# Shaping a minibinder for a Clostridium rubrerythrin domain

The starting design is an 85-residue minibinder with three helices, the third lying along the helical surface of its target, a rubrerythrin diiron-binding domain-containing protein from Clostridium. All structures and binding outcomes here are computed, with none measured in the lab.

Target sequence: MKQNGNEVLLKLQQGELDAVLVYRKLAELASSEEEKNVLLSIAADEGRHASIIREYSKEILKPCNKSSEEIEAAYKNLGKEKVFEMLINAEINGGPVYEKLGEEFPRLKEIAKDEIKHGNLLKGLIGKSNLN

Starting design: MSDEELDEVMERVKEEAGKIFAEYIEDLSPEKREKAFRAFDRLFDEIRDFFSGDSVPGFSPDEVSLIAKRLFAQKFISVIVKVLR

This is the structural model for those sequences.
């Protein structure tokens, strides 16, 4: 029971840690300094999210480079727009999860707010909010 | 919740996630799309197995649905890259 709930936290924690490296890789690939800074700000948020989850999971996990290598390969084969669309989907699906889990683990609601922010930031980077 | 309830929730999640996944791979060759859906099916099995142990106490069907959708979304890129190699 308690173990199954902790396993969910561990999966989420690992995802946030891996996301730090993913967004740092995307920042390396960025076409402008503005885009780079936005992506680095998201990476920093993901690291903070992992620390928040660790407060509840009580486990130390390591980020894995595999996700950042995969994101670079996807970027080169599918293009920026498709990759960012997939990341936007992942961020948006995170909001409801963290909001719901925040009923038991209150600080996860901070992460839920950030998931929405990140989705909007990524949309801006692929021109969803740019008509010019 | 019961195994039957879990199966119903997971099949709905698979259907919804699969529609989104199909959009991401629509430009791949028919052969690669087939491989991608086989990899997607394996991902579904992994996620379903995560919840299916002896029970999933403390989680409602809605909670399982939310968590599963997030887990799928986080893995779409990995699944697709494996097919591109």
């Amino acid at each position: 029971m308690k173990q199954n709930g902790n396993e969910v936290l561990l999966k989420l924690q690992q995802g946030e840690l891996d996301a730090v490296l993913v967004y740092r890789k995307l920042a390396e690939l960025a076409s402008s300094e503005e885009e780079k800074n936005v992506l680095l700000s998201i990476a920093a948020d993901e690291g903070r999210h992992a620390s928040i989850i660790r407060e509840y999971s009580k486990e130390i996990l390591k980020p894995c480079n595999k996700s950042s290598e995969e994101i670079e390969a996807a970027y080169k084969n599918l293009g920026k727009e498709k990759v960012f669309e997939m990341l936007i989907n992942a961020e948006i699906n995170g909001g409801p999860v963290y909001e719901k889990l925040g009923e038991e683990f209150p600080r996860l609601k901070e992460i839920a707010k950030d998931e929405i922010k990140h989705g909007n930031l990524l949309k801006g980077l692929i021109g969803k909010s740019n008509l010019n | 919740m019961s195994d039957e309830e879990l199966d119903e929730v997971m099949e709905r999640v698979k259907e919804e996630a699969g529609k989104i996944f199909a959009e991401y791979i629509e430009d791949l060759s028919p052969e690669k799309r087939e491989k991608a859906f086989r990899a997607f099916d394996r991902l579904f099995d992994e996620i379903r197995d995560f919840f299916s142990g002896d029970s999933v106490p403390g989680f409602s069907p809605d909670e399982v649905s939310l968590i599963a959708k997030r887990l799928f979304a986080q893995k779409f890129i990995s699944v697709i890259v494996k097919v591109l190699r």

On the binder's third helix, Arg70 forms salt bridges with target Glu16 and Glu115, while Ile77, Ile80, Val81 and Leu84 rest against a largely nonpolar patch. From the other helices, Tyr24 reaches target Glu85 and Met86, and Phe50 reaches target Glu7, Val8 and Lys11.

Every replacement is made in the binder and compared with the parent sequence, the best design up to that point.

## Mutant 1

With Phe50 to Leu, Glu63 to Ala and Lys69 to Ile, is the mutant predicted to bind less well than the parent sequence?

Result: Yes, far less well. Leu50 keeps target Lys11 but loses Glu7 and Val8. Ala63 still meets target Lys100, and Ile69 settles against Asn93. The lost aromatic coverage is a plausible cause, though three residues change together.

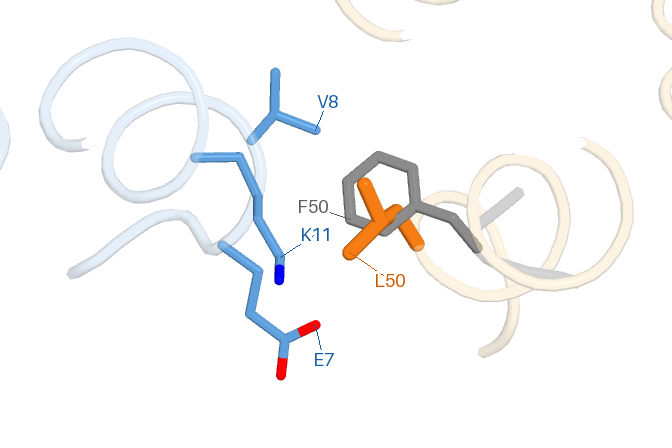
Phe50 to Leu beside target Glu7, Val8 and Lys11, with the old side chain gray, the new one orange and target residues blue. Only one of the repeated predictions is pictured each time, with dashes for its possible hydrogen bonds; only those that persist from model to model count as bonds in the text.

## Mutant 2

How do Tyr24 to Phe, Phe59 to Ile and Ile80 to Ala affect the predicted favourability of binding?

Result: It is essentially unaffected. Phe24 adds target Asn89 to its contacts, Ile59 trades target Val8 for Met1, and Ala80 only grazes Met86. Gains and losses may cancel.

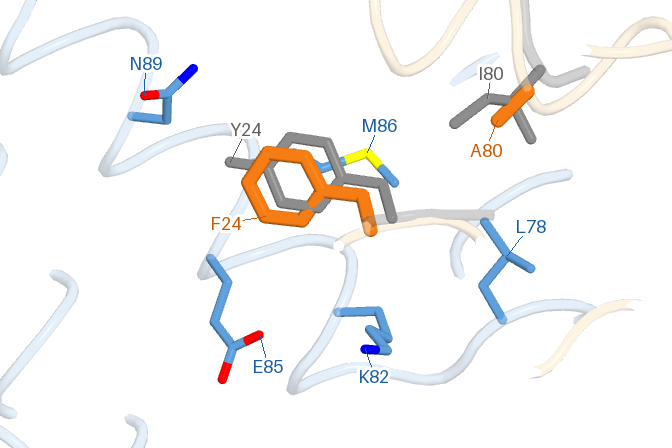
Tyr24 to Phe and Ile80 to Ala, with target Leu78, Lys82, Glu85, Met86 and Asn89.

## Mutant 3

Would Glu26 to Tyr and Phe50 to Gly give us a better predicted binder?

Result: No, a large setback. Tyr26 finds no lasting partner, where glutamate only brushed target Lys82. Gly50, lacking a side chain, loses target Val8 and hardly reaches Glu7 or Lys11. Suspicion again falls on removing the ring.

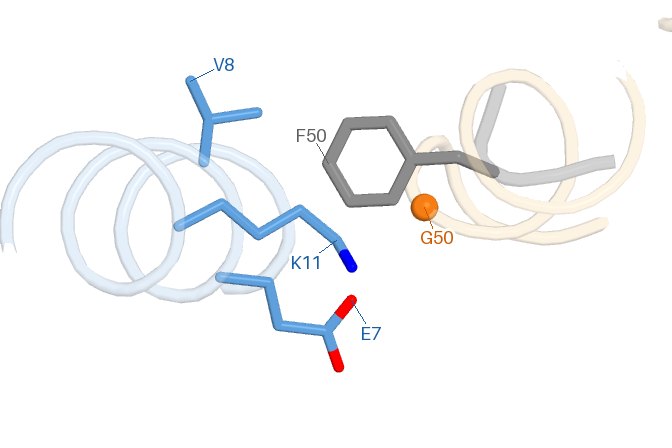
Phe50 to Gly, with target Glu7, Val8 and Lys11.

## Mutant 4

How would predicted binding shift with Phe59 to Lys, Lys69 to Arg and Arg70 to Gln?

Result: It would likely weaken. Lys59 gives up target Val8, and Arg69 holds nothing. Gln70 touches target Leu12 and Val97 but loses arginine's salt bridges and its hydrogen bond to the Ala90 backbone, probably with too little in return.

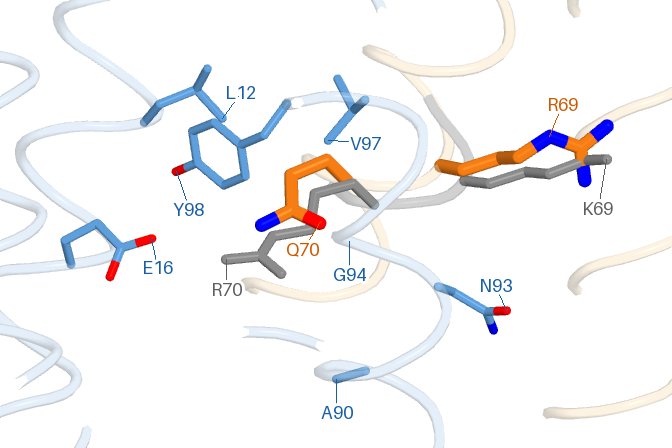
Arg70 to Gln and Lys69 to Arg, with target Leu12, Glu16, Ala90, Asn93, Gly94, Val97 and Tyr98.

## Mutant 5

Is a mutant carrying Tyr24 to Phe and Glu63 to Leu expected to bind less well than the parent sequence?

Result: No, it is predicted to bind better and becomes the parent sequence. Phe24 again adds target Asn89. Leu63 keeps target Lys100 and gains Leu101, suggesting that a nonpolar side chain suits the lysine's carbon stem and the neighbouring leucine. The gain comes despite losing binder Asp27's salt bridge to target Lys82, and neither replacement is tested alone.

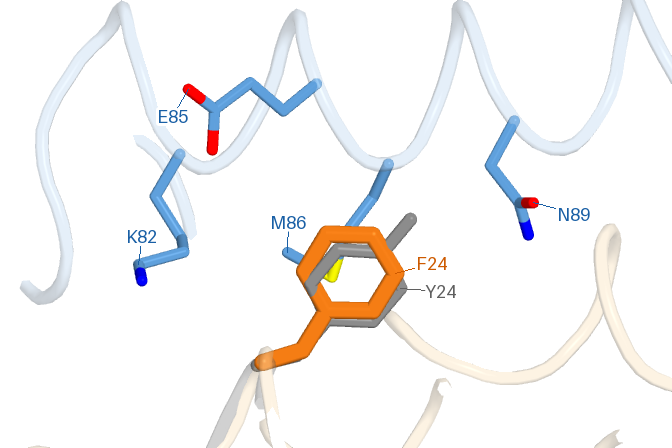
Tyr24 to Phe, with target Lys82, Glu85, Met86 and Asn89.

## Mutant 6

What do Phe24 to Met, Leu28 to Met and Ile67 to Val do to the computed favourability of binding?

Result: It goes down sharply. Met24 retains only target Met86, losing Glu85 and Asn89. Position 28 stays off the interface, and Val67 still meets target Val8. A flexible chain may be a poor substitute for the broad ring at 24.

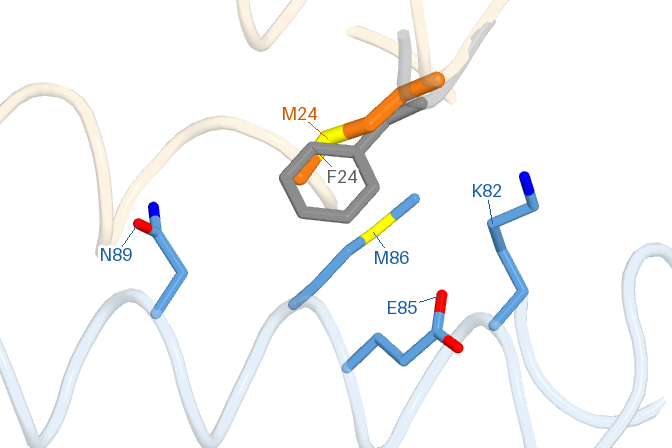
Phe24 to Met, with target Lys82, Glu85, Met86 and Asn89.

## Mutant 7

Would adopting Arg70 to Pro and Arg85 to Asn improve our design in the model?

Result: No, a major setback. Pro70 touches target Asn93 and Val97 but forfeits the salt bridges and hydrogen bond. Proline also lacks the backbone NH that a helix needs, and distortion could explain why binder Leu63 loses both its partners. Asn85 gives up only a faint touch on target Glu70.

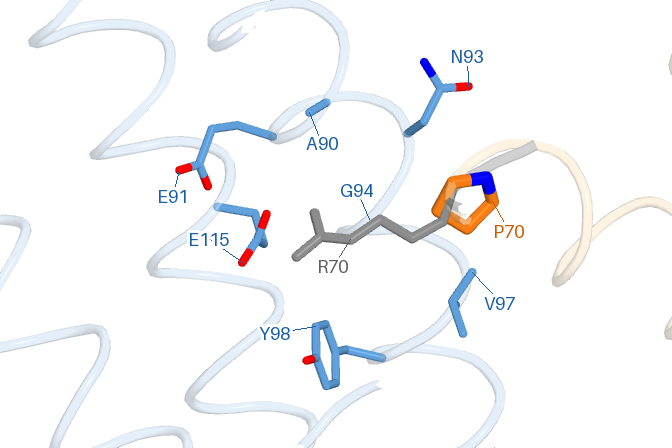
Arg70 to Pro, with target Ala90, Glu91, Asn93, Gly94, Val97, Tyr98 and Glu115.

## Mutant 8

Where would predicted binding go if the binder took on Ile67 to Leu, Arg70 to Phe and Leu71 to Phe?

Result: It would probably strengthen, and all three replacements enter the parent sequence. Phe70 surrenders arginine's polar bonds but keeps target Asn93 and Gly94 and adds Leu12, Val97 and Tyr98. Leu67 adds target Val97 to Val8, while Phe71 stays on Lys11. Burying this nonpolar surface seems to outweigh the salt bridges, though the credit belongs to the group.

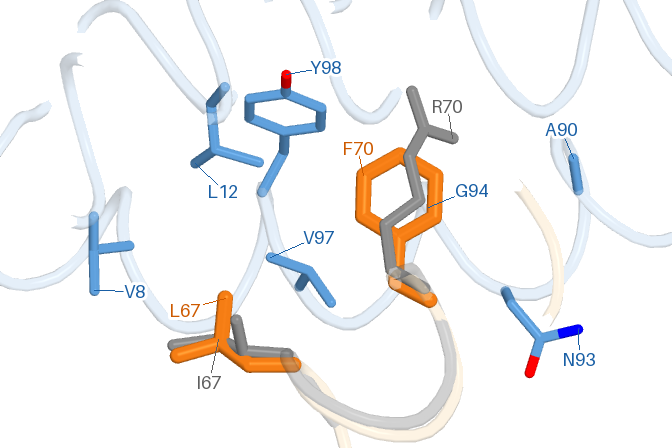
Arg70 to Phe and Ile67 to Leu, with target Val8, Leu12, Ala90, Asn93, Gly94, Val97 and Tyr98.

## Mutant 9

Do Phe24 to Val, Phe50 to Met and Pro57 to Ala make the modelled binder hold less well?

Result: Yes, less well. Val24 keeps only target Met86 and Met50 only Lys11, while Ala57 loses a light touch on Asn4. Binder Glu26 gains a salt bridge to target Lys82, apparently too little to offset two missing rings.

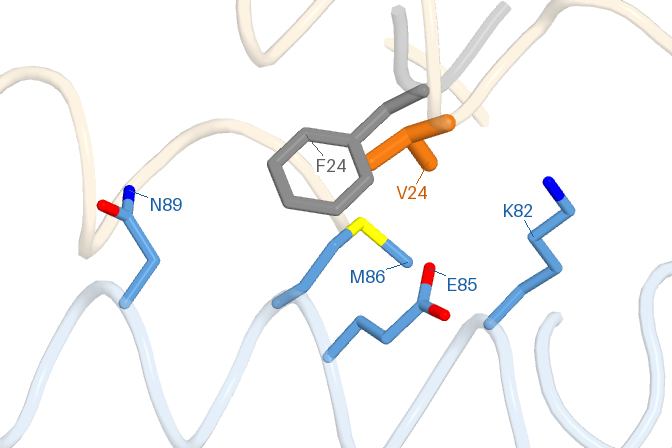
Phe24 to Val, with target Lys82, Glu85, Met86 and Asn89.

## Mutant 10

How does the predicted favourability of binding respond to Ala17 to Gln and Leu43 to Lys?

Result: It goes down. Neither original residue holds the target, and only Gln17 now grazes it, at Asn89. Binder Phe24 and Ala73 both lose that asparagine. The effect may be indirect, with a charge at 43 disturbing the binder's own packing.

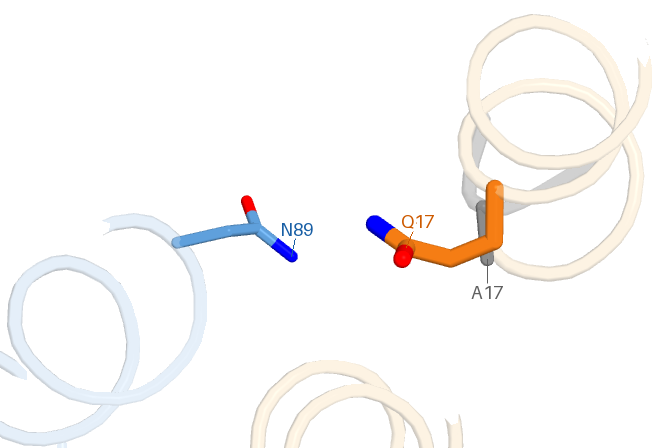
Ala17 to Gln, with target Asn89.

## Mutant 11

Would trading the parent sequence for one with Phe70 to Met and Ile80 to Arg be a predicted improvement?

Result: No, a large step back. Met70 reaches the same target residues as phenylalanine, so its contacts do not explain the drop. Arg80 leaves target Met86 for Leu78. Since alanine at 80 was tolerated in mutant 2, a bulky charge in this nonpolar patch is a likelier culprit than the lost contact, though Met70 may also fit less snugly.

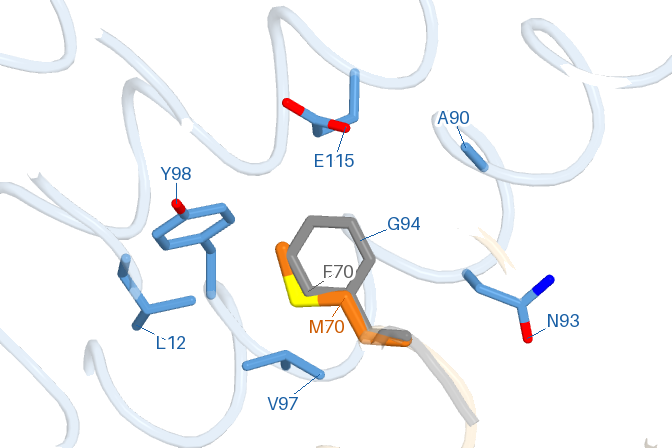
Phe70 to Met, with target Leu12, Ala90, Asn93, Gly94, Val97, Tyr98 and Glu115.

## Mutant 12

How would Ser55 to Glu, Phe59 to Leu and Asp62 to Glu move predicted binding?

Result: It would probably not shift. Glu55 leans on target Glu7, and Glu62 forms a salt bridge with Lys100. Meanwhile Leu59 loosens from target Gly5 and Val8, and binder Leu63 loses Lys100, perhaps evening things out.

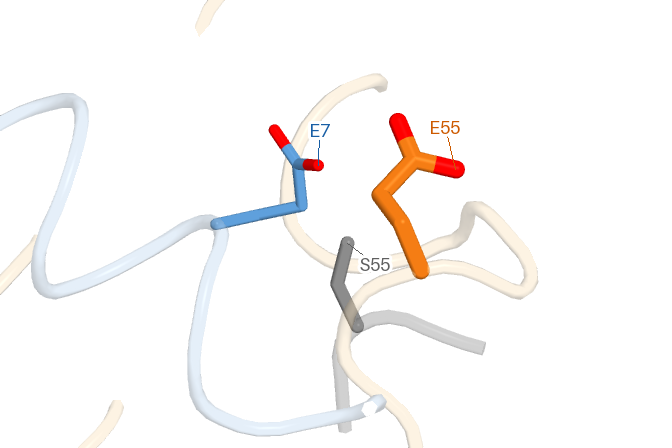
Ser55 to Glu beside target Glu7, with the old binder laid onto the new pose.

## Mutant 13

With Ala17 to Gln, Val56 to Asn and Ala68 to Gly, is binding predicted to be poorer?

Result: No, it is about as good. Asn56 gains a hydrogen bond to target Glu7, Gln17 skims Asn93, and position 68 stays out of contact. Tolerance of Gln17 here points toward Lys43 as the trouble in mutant 10.

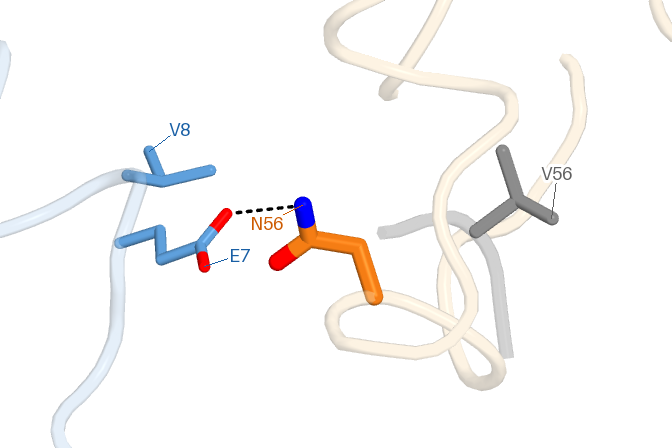
Val56 to Asn, with target Glu7 and Val8.

## Mutant 14

What happens to the computed favourability of binding with Asp54 to Pro, Ser55 to Glu and Val56 to Asn?

Result: It is little changed. Pro54 drops a faint contact with target Asn4, Glu55 only brushes that residue, and Asn56 makes no hydrogen bond this time. This stretch of loop seems to contribute little.

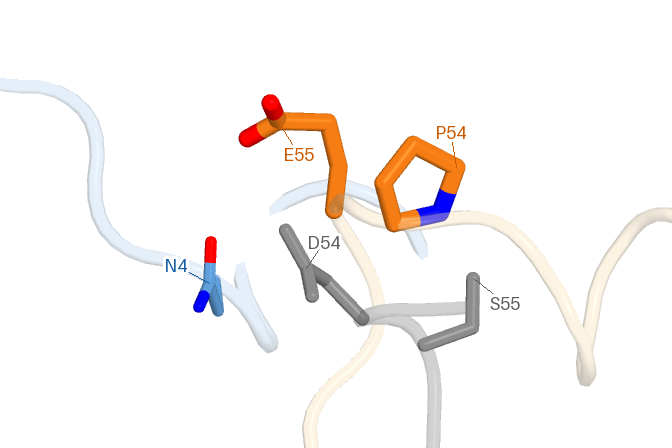
Ser55 to Glu and Asp54 to Pro near target Asn4, with the old binder laid onto the new pose.

## Mutant 15

Would Pro57 to Ala and Gln74 to Asn improve our predicted hit?

Result: No, it is a lateral change. Ala57 gains a backbone hydrogen bond to target Asn4, and position 74 grazes Ala90 as before. Tolerance of Ala57 strengthens the case against the ring losses in mutant 9.

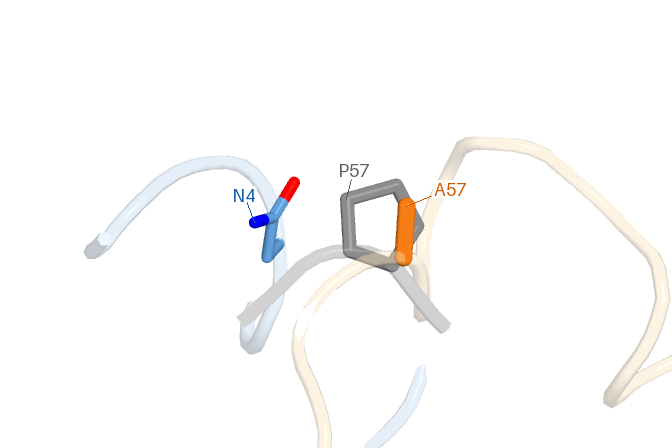
Pro57 to Ala, with target Asn4.

## Mutant 16

How would modelled binding change if the binder took on Leu66 to Phe and Phe72 to Met?

Result: It would probably stay level. Phe66 extends from target Pro96 to Val97 and Lys100, while position 72 remains off the interface. Further along the helix, binder Val81 loses target Glu70 and Ala73, so the larger ring may merely redistribute the packing.

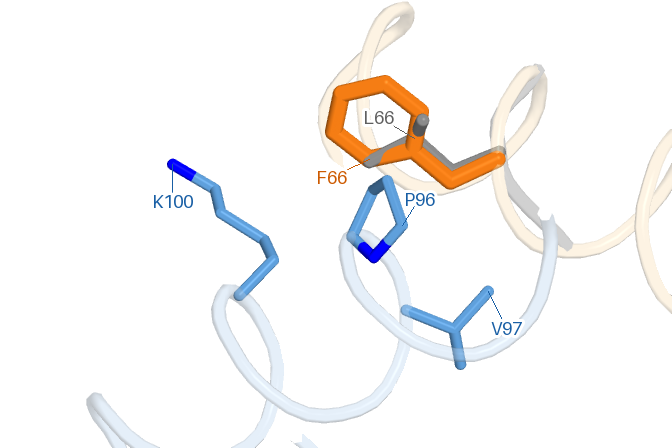
Leu66 to Phe, with target Pro96, Val97 and Lys100.

## Mutant 17

Is the mutant with Asp54 to Pro, Ser55 to Glu and Lys69 to Asn expected to bind less well?

Result: No, about equally well. Pro54 again lets go of target Asn4, and position 69 still only skims Asn93. Glu55 sits near the like-charged target Glu7 without evident cost, perhaps because water screens the repulsion.

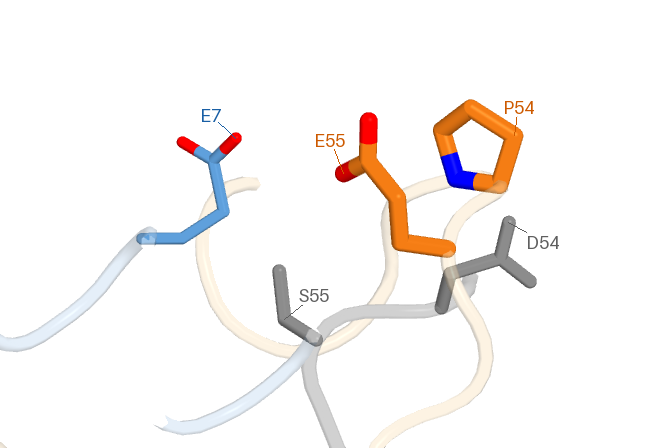
Ser55 to Glu and Asp54 to Pro near target Glu7, with the old binder laid onto the new pose.

## What this target wants from a binder

The best design is mutant 8, which carries Tyr24 to Phe, Glu63 to Leu, Ile67 to Leu, Arg70 to Phe and Leu71 to Phe. It is predicted to bind better than the start, with a confidently modelled interface.

Final design: MSDEELDEVMERVKEEAGKIFAEFIEDLSPEKREKAFRAFDRLFDEIRDFFSGDSVPGFSPDLVSLLAKFFFAQKFISVIVKVLR

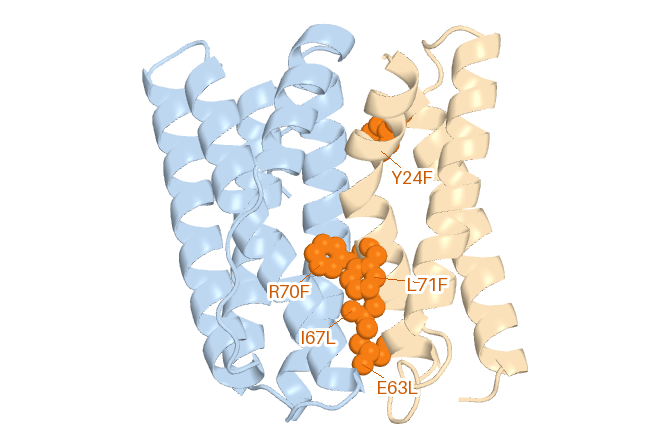
The final complex, with the target pale blue, the binder pale orange and side chains that differ from the start as orange spheres.

The predictions favor a largely nonpolar third helix. Binder Phe70 sits among target Leu12, Val97 and Tyr98, supported by Leu67 on Val8 and Val97, Leu63 on Lys100 and Leu101, and Phe71 on Lys11. Binder Ile77, Val81 and Leu84 extend the hydrophobic contact, though they were never varied.

On the flanks, the predictions favor aromatic rings at binder 24, over target Glu85, Met86 and Asn89, and at 50, over target Glu7, Val8 and Lys11. Every mutant that removed either ring fared worse. Binder positions 54 to 57 tolerate change, and added polar bonds around the edge brought no net predicted gain.

Judging from replacements made in groups, the predictions argue against proline or glutamine at 70, methionine there combined with arginine at 80, and lysine at 43.